# Minibinder design against a Methanothermobacter nickel responsive regulator

The target is a predicted nickel responsive regulator from Methanothermobacter, or possibly one domain of it.

Target sequence: MVVVSVSLSEKLLAEIDALRDEMGFSGRSDVVRAAARLLIDEKRNMQELRGDINAVLFLIHKRNDEDMVTEIKHDYEDIISTQIHSHLKDGKCLELFIIEGESSRVRELTERFIACGRMAHIKLFTF

Starting binder: MSKSSFSLEEIAKVIKQAVESAFGDNEVIVNVRRLGENEFEVDITIFDKDTGEELYRFRFVLRQ

In silico complex, binder last:
Amino acid sequence: MVVVSVSLSEKLLAEIDALRDEMGFSGRSDVVRAAARLLIDEKRNMQELRGDINAVLFLIHKRNDEDMVTEIKHDYEDIISTQIHSHLKDGKCLELFIIEGESSRVRELTERFIACGRMAHIKLFTF
Amino acid sequence: MSKSSFSLEEIAKVIKQAVESAFGDNEVIVNVRRLGENEFEVDITIFDKDTGEELYRFRFVLRQ
């Protein structure tokens, strides 16, 4: 058994505590373990994508993180056919990427945004 | 085989699902209009579920 420490924003911690109470978890650690399992399962699901695909990647991030979004996008411009960027009322930005490319490249792009830890929302839809 | 061929309905549905994933219970309306052979205009509006007030709106052209 290993014990680790993590830092969390006040907002995220409040959301974790709310989930704990709503879903009946015993504590914060149980919420975190469940979230980690879901992320592991999501990665497995993305690894099942095959061939050339079309996708929409939807992101929400703070305005201050825009440079990071641009930096990640730069490495994947070969598969991003369209980017829509819009300002939201609460100091966040909406990004909608229209993607056409090989599934492993699409997965890498999505995983880069997940791993940077700065996105308030990330969702990939394939078609 | 290739997945590059899709309809306006498919584009609209996927975009609507993506936006709905972030905006939960709010109403999301997506209109897609063909402008040319490989051009679509996408118009997305999000309304507050309780008040009916427009929260966000954006419009863009989707190209090949």

All structures and changes in binding described here are computed, not measured.

## The helix tip and third strand

Round 1 makes two swaps, A22G + F58L, in the binder's helix and third strand. The starting design cannot be placed reliably on the target, so neither old residue has known contacts. Together the swaps greatly improve predicted binding, and the variant becomes the incumbent, the design to beat. Gly22 grazes the target's Phe58, Ile60 and His121, while the binder's Leu58 rests on the target's Leu94. Smaller side chains may let the binder settle against the target's sheet, though either swap could be responsible.

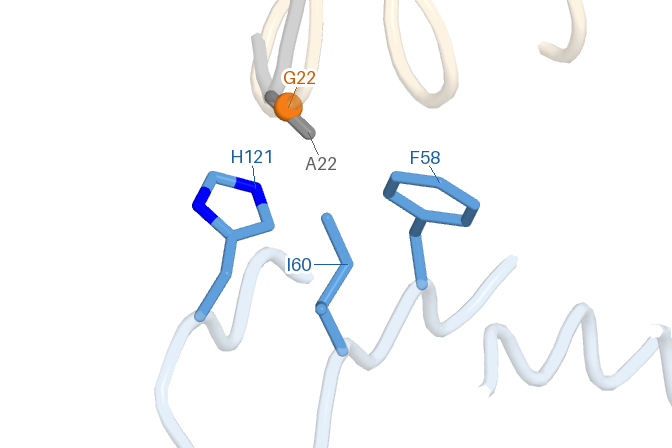
A22G is shown near the target's Phe58, Ile60 and His121, with the old side chain gray, the new one orange and target residues blue. Here and below, any dashes link polar atoms that lie close in one sampled model; the text goes by what most predictions agree on, which may be fewer bonds.

Round 2 tries K3Q + F60V. The binder's Lys3 brushes the target's Asn54, and its Phe60 lies against the target's Ile84 and Leu96. The modeled complex suggests that the pair loosens binding, so the incumbent stays. Val60 keeps only Ile84, and a backbone hydrogen bond to Asn54 passes from the binder's Ser4 to Gln3. Either the lost hydrophobic contact or the change near the N-terminus could account for the decline.

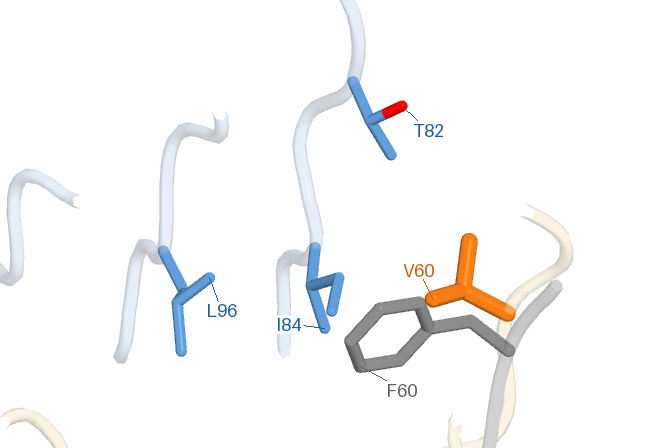
F60V is shown with the target's Thr82, Ile84 and Leu96.

Round 3 tests F6L + F23K. The binder's Phe6 meets the target's Asn54 and Phe127, while Phe23, in the loop after the helix, nestles among the target's Phe58, Leu88 and Leu94. Relative to the incumbent, the predicted interaction is far weaker, and the pair is dropped. The binder no longer has a reliable placement. Putting a charged lysine into a hydrophobic cluster is a plausible cause, although the loss of the Phe6 ring may contribute.

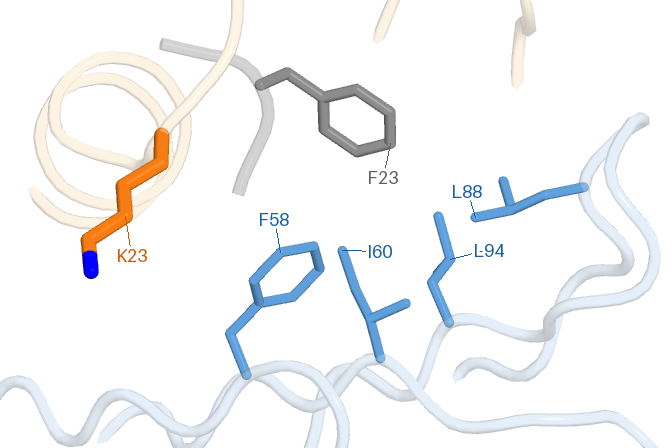
F23K is shown with the target's Phe58, Ile60, Leu88 and Leu94, with the variant overlaid on the earlier design's pose.

## The edges of the interface

Round 4 introduces S7Y + Y56H. The binder's Ser7 has no consistent partner, and its Tyr56 leans on the target's Leu88 and hydrogen-bonds to the backbone of Lys89. The pair improves predicted binding and joins the incumbent. Tyr7 covers the target's Asn54 and Phe127, while His56 keeps Leu88 and hydrogen-bonds to Ser86 instead. The binder's Ile11 also reaches the target's Ile98, though Phe6 leaves Phe127 and Ser4 loses its bond to Asn54. The new aromatic contact and the redirected hydrogen bond could each help.

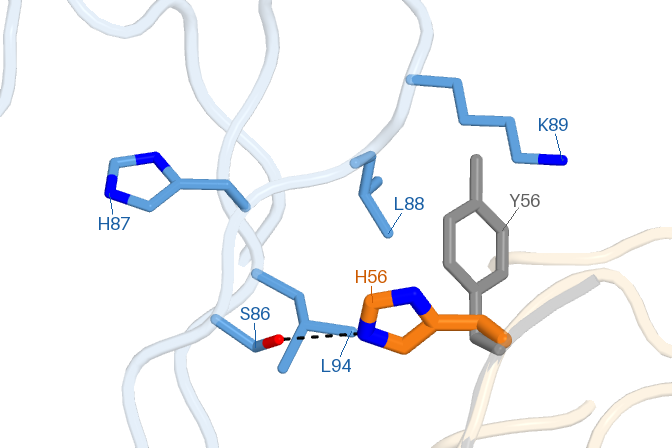
Y56H is shown with the target's Ser86, His87, Leu88, Lys89 and Leu94.

## The helix beside the target's Phe125

Round 5 applies Q17A + S21Y. The binder's Gln17 lies on the target's Phe125, and its Ser21 hydrogen-bonds to the target's His121 and touches Lys123. In the model, binding loosens sharply, and the incumbent stands. Ala17 hardly reaches Phe125, while Tyr21 contacts Lys123 and Phe125 but gives up the hydrogen bond. The binder's Glu54 and His56 pick up the target's Lys89, but its third strand loses the links from His56 to Ser86, Leu58 to Ile84 and Phe60 to Leu96. Such distant changes suggest that the whole binder shifts.

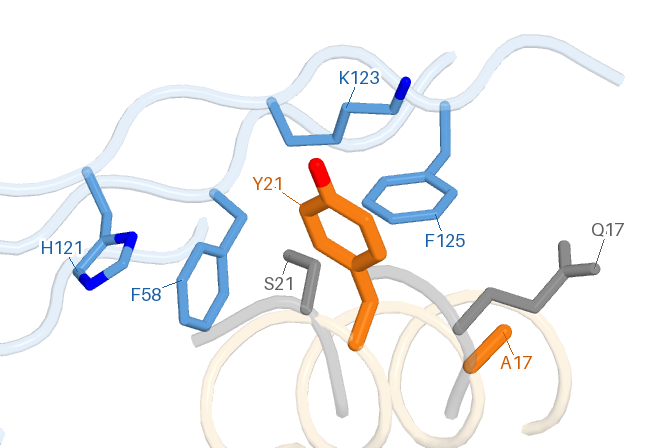
S21Y and Q17A are shown with the target's Phe58, His121, Lys123 and Phe125.

Round 6 tries Q17A + S21W, replacing the same residues that face the target's Phe125, His121 and Lys123. The predicted interaction is neither clearly stronger nor weaker, so the incumbent remains. Trp21 spreads over the target's Phe58, Lys123 and Phe125. The binder's Ile15 trades Leu96 for Val56, its Phe23 gains Ile60, and its Leu62 loses Thr82 and Ile98. Since rounds 5 and 6 share Q17A, tryptophan suits position 21 better than tyrosine here, perhaps because its broader ring makes up for lost contacts.

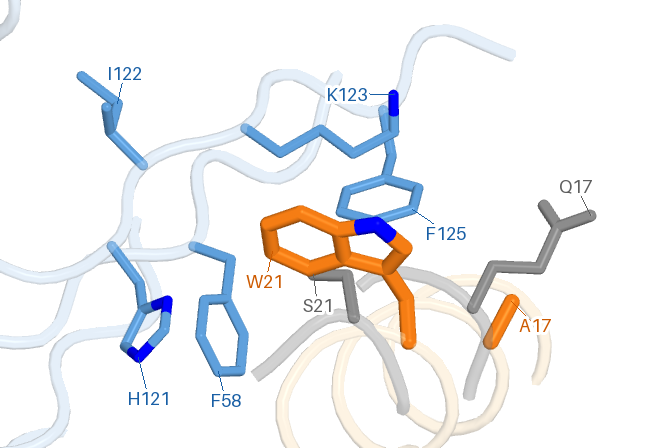
S21W and Q17A are shown with the target's Phe58, His121, Ile122, Lys123 and Phe125.

Round 7 tests Q17R + Q64R. The binder's Gln17 still lies on the target's Phe125, and its terminal Gln64 has no lasting contact. The swaps improve predicted binding and are carried forward. Arg17 stays on Phe125 and Arg64 just reaches the target's Glu100, while the binder's Ile15 loses Leu96. Arginine can lay its flat, charged end over an aromatic ring or attract a carboxylate, so either swap may supply the gain.

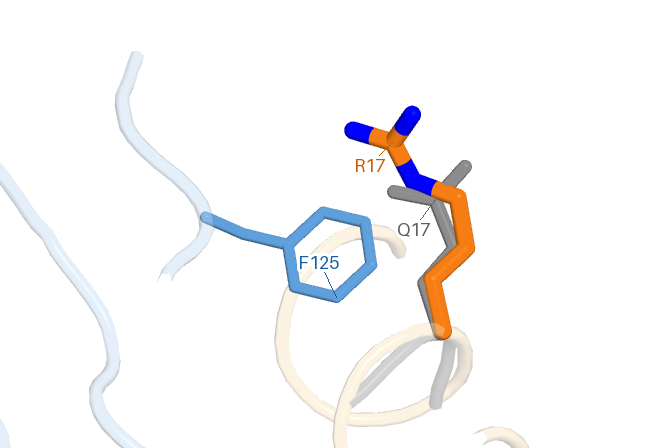
Q17R is shown beside the target's Phe125.

## The central hydrophobic face

Round 8 makes V14T + G22A. The binder's Val14 sits among the target's Val56, Phe125 and Phe127, and its Gly22 skims the target's Phe58, Ile60 and His121. The modeled complex suggests looser binding, and the pair is set aside. Thr14 keeps all of valine's partners, Ala22 presses on Phe58 and His121, and the binder's Ser21 gains Phe125. These contacts do not explain the decline.

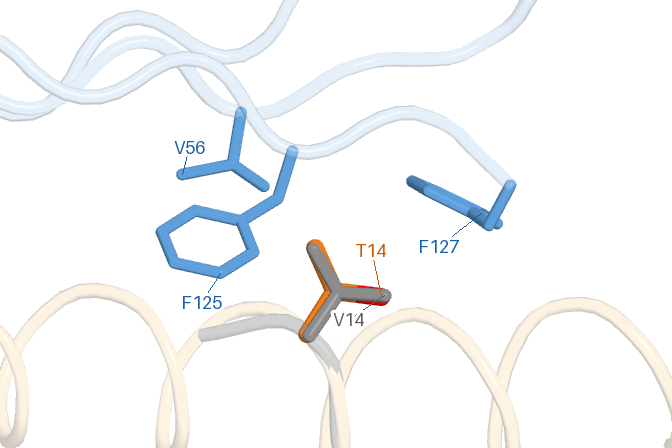
V14T is shown with the target's Val56, Phe125 and Phe127.

Round 9 combines V19F + G22A. The binder's Val19 touches the target's Phe58, which Gly22 also skims along with Ile60 and His121. Relative to the incumbent, the predicted interaction is about the same, and neither swap is kept. Phe19 reaches the target's Phe58, Leu94 and Leu96, and Ala22 again meets Phe58 and His121. However, the binder's Phe23 loses Phe58 and Leu94, and its Ile15 loses Ile98. The new ring seems to take over surface that was already covered.

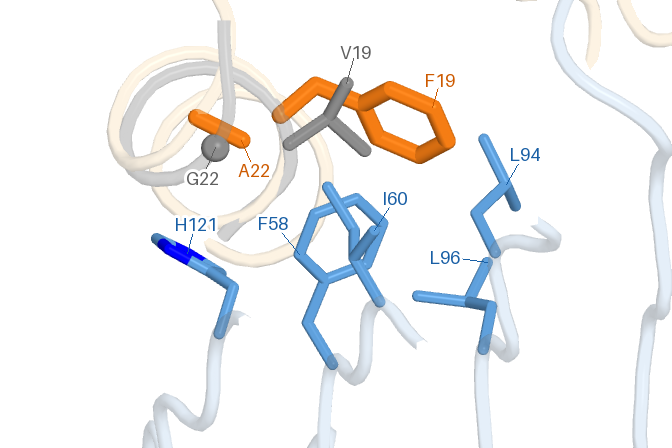
V19F and G22A are shown with the target's Phe58, Ile60, Leu94, Leu96 and His121.

Round 10 tries V14T + F60A. The binder's Val14 contacts the target's Val56, Phe125 and Phe127, and its Phe60 contacts Ile84 and Leu96. The pair improves predicted binding and enters the incumbent. Thr14 preserves valine's contacts, and Ala60 holds only Ile84. The binder's Val19 now covers Leu96, Ser21 gains Phe125, and Arg63 forms a backbone hydrogen bond to the target's Ser81.

Removing the ring may let helix and strand sit closer to the target. Valine at position 60 also gave up Leu96 in round 2, but without these compensating contacts. Because V14T also appears in the weaker round 8, F60A is the likelier contributor, though neither is tested alone.

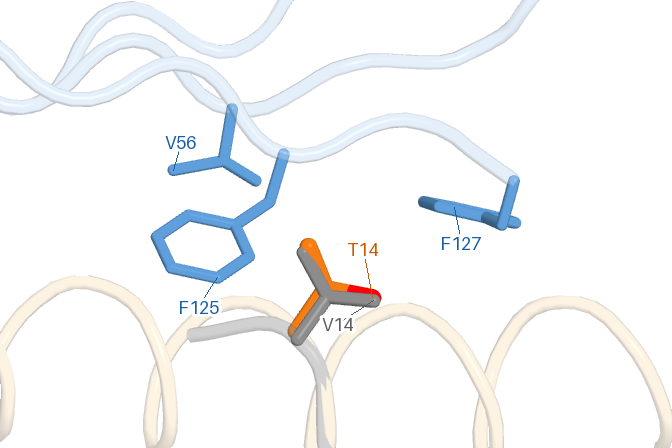
V14T is shown among the target's Val56, Phe125 and Phe127.

Round 11 tests I11V + V19F. The binder's Ile11 bridges the target's Ile98 and Phe127, and its Val19 rests on Leu96. Modeled binding loosens, leaving the incumbent in place. Val11 keeps both partners, Phe19 again spans the target's Phe58, Leu94 and Leu96, and the binder's Ile15 regains Leu96. Meanwhile its Phe23 loses Phe58, Ser21 loses Phe125, and Arg63 loses the bond to Ser81. As in round 9, a ring at position 19 appears to compete with Phe23.

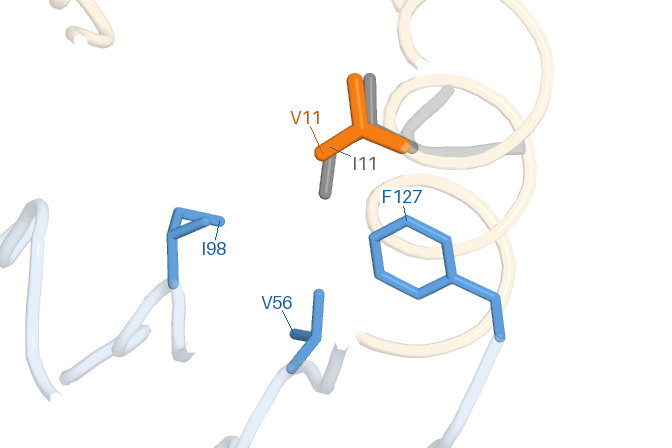
I11V is shown with the target's Val56, Ile98 and Phe127.

## The start of the helix and the first strand

Round 12 makes S5M + R34P, in the binder's helix and first strand, where neither old residue consistently touches the target. The predicted interaction is essentially unchanged, and the incumbent stays. Met5 and Pro34 also remain out of contact, which probably explains the indifference.

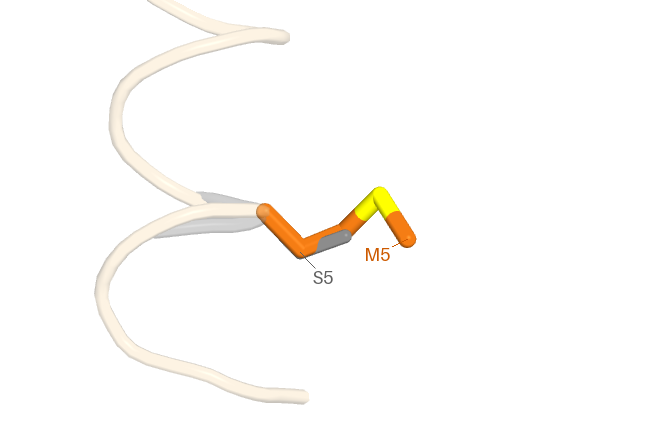
S5M is shown, with no target residue close enough to draw.

Round 13 applies E9K + I11V. The binder's Glu9 has no regular partner, while its Ile11 touches the target's Ile98 and Phe127. The pair has no clear effect on predicted binding and is not adopted. Lys9 stays clear of the target, and Val11 retains only Phe127. Both the charge reversal and the shorter side chain seem tolerated in this combination.

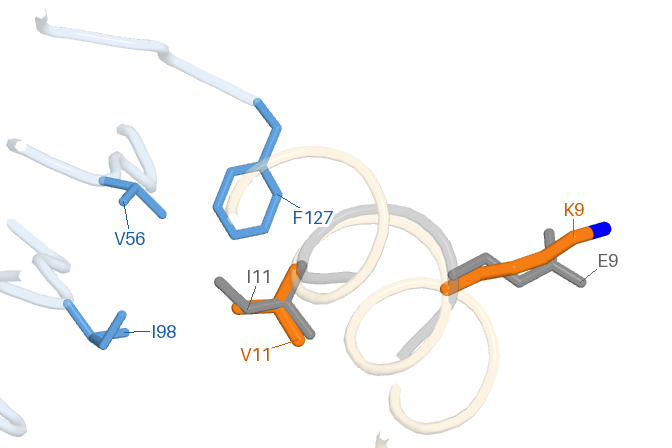
I11V and E9K are shown with the target's Val56, Ile98 and Phe127.

Round 14 tries L8N + I11V. The binder's Leu8 does not consistently contact the target, and its Ile11 meets Ile98 and Phe127. The model suggests much looser binding, so the incumbent holds. Asn8 finds no partner and Val11 keeps both, but the binder's Tyr7 loses Asn54 and its Arg63 loses the bond to Ser81. With I11V tolerated in round 13, suspicion falls on L8N. Asparagine is a poorer helix former than leucine and may unsettle the binder's own fold.

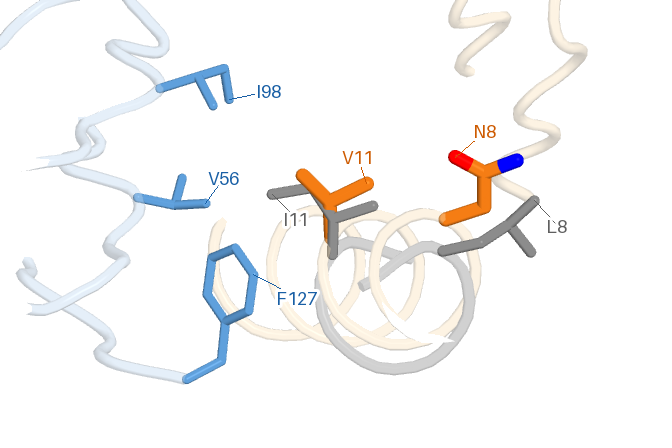
I11V and L8N are shown with the target's Val56, Ile98 and Phe127.

## The loop and helix around the target's Phe58

Round 15 tests F23H + V61T. The binder's Phe23 sits among the target's Phe58, Leu88 and Leu94, and its Val61 grazes Thr82. Relative to the incumbent, the predicted interaction is far weaker, and the pair is discarded. Thr61 still grazes Thr82, but His23 leaves Phe58 and Leu94 to lie against Leu88 and Asp90. Together with round 3, this suggests that polar side chains suit this hydrophobic cluster poorly, although both rounds include a second swap.

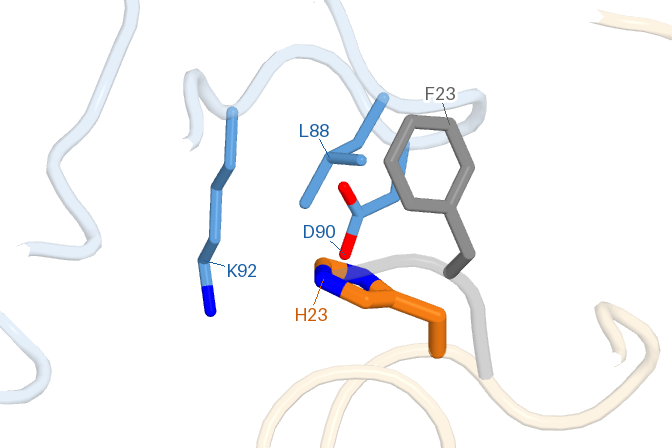
F23H is shown with the target's Leu88, Asp90 and Lys92, with the old binder overlaid on the new pose.

Round 16 introduces Y7F + A18L. The binder's Tyr7 covers the target's Asn54 and Phe127, and its Ala18 fits against the target's Phe58 and Phe125. The swaps severely impair predicted binding and are not kept. Phe7 retains only Phe127. Leu18 adds Val56 and Lys123, but the binder's Ile15 loses Ile98 and its Ser21 loses Lys123 and Phe125. Leucine may prop the helix away from the sheet, and the missing tyrosine hydroxyl could also matter.

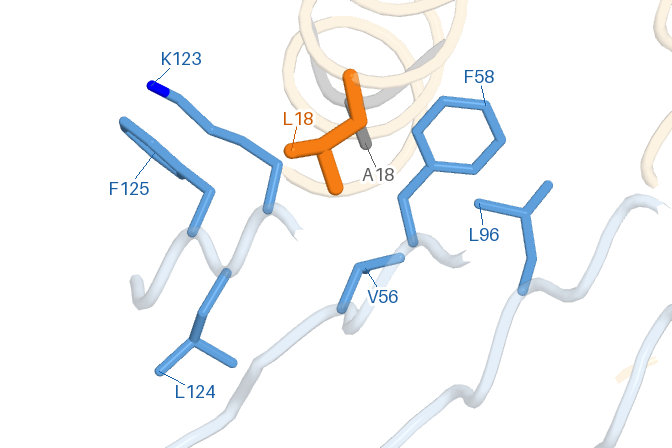
A18L is shown with the target's Val56, Phe58, Leu96, Lys123, Leu124 and Phe125.

## The resulting interface

The best design is the incumbent from round 10, carrying S7Y + V14T + Q17R + A22G + Y56H + F58L + F60A + Q64R. Its interface is confidently modeled, and its predicted binding is far better than that of the start.

Final binder: MSKSSFYLEEIAKTIKRAVESGFGDNEVIVNVRRLGENEFEVDITIFDKDTGEELHRLRAVLRR

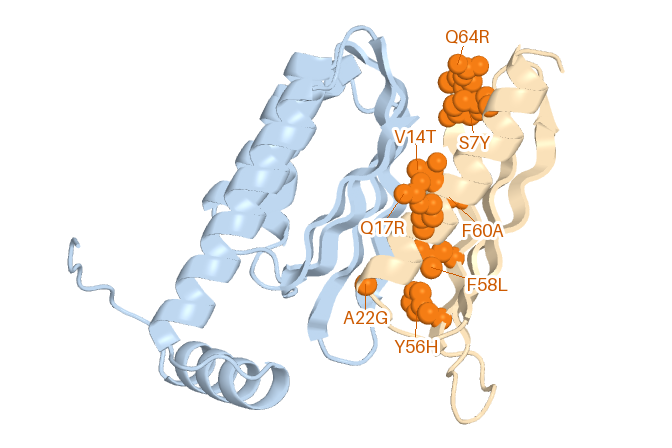
The whole final complex is shown with the target pale blue, the binder pale orange and the side chains that differ from the start as orange spheres.

The predictions favor a binder that lays a helix and a strand closely across the target's largely hydrophobic sheet. On the helix, they favor Tyr7 over the target's Asn54 and Phe127, with aliphatic Ile11, Ile15 and Val19 covering Ile98 and Leu96. Compact residues fit at binder positions 14, 18 and 22, facing the target's Val56, Phe58 and Phe125. Arg17 offers a long side chain to Phe125, and Ser21 a hydrogen bond to His121. In the binder's loop, Phe23 supplies a nonpolar ring to the target's Phe58, Leu88 and Leu94.

On the strand, the predictions favor His56 against the target's Leu88, Leu58 against Ile84, Ser86 and Leu94, a small Ala60 against Ile84, and Leu62 against Thr82 and Ile98. In the final model, the binder's Arg63 makes backbone hydrogen bonds to the target's Ser81 and Thr82, and Arg64 forms a salt bridge with Glu100.

With the caveat that every swap is tested in a pair, the predictions argue against polar residues at binder position 23, added bulk at 18 or 19, tyrosine at 21, and asparagine in place of Leu8, even though that residue makes no consistent contact with the target.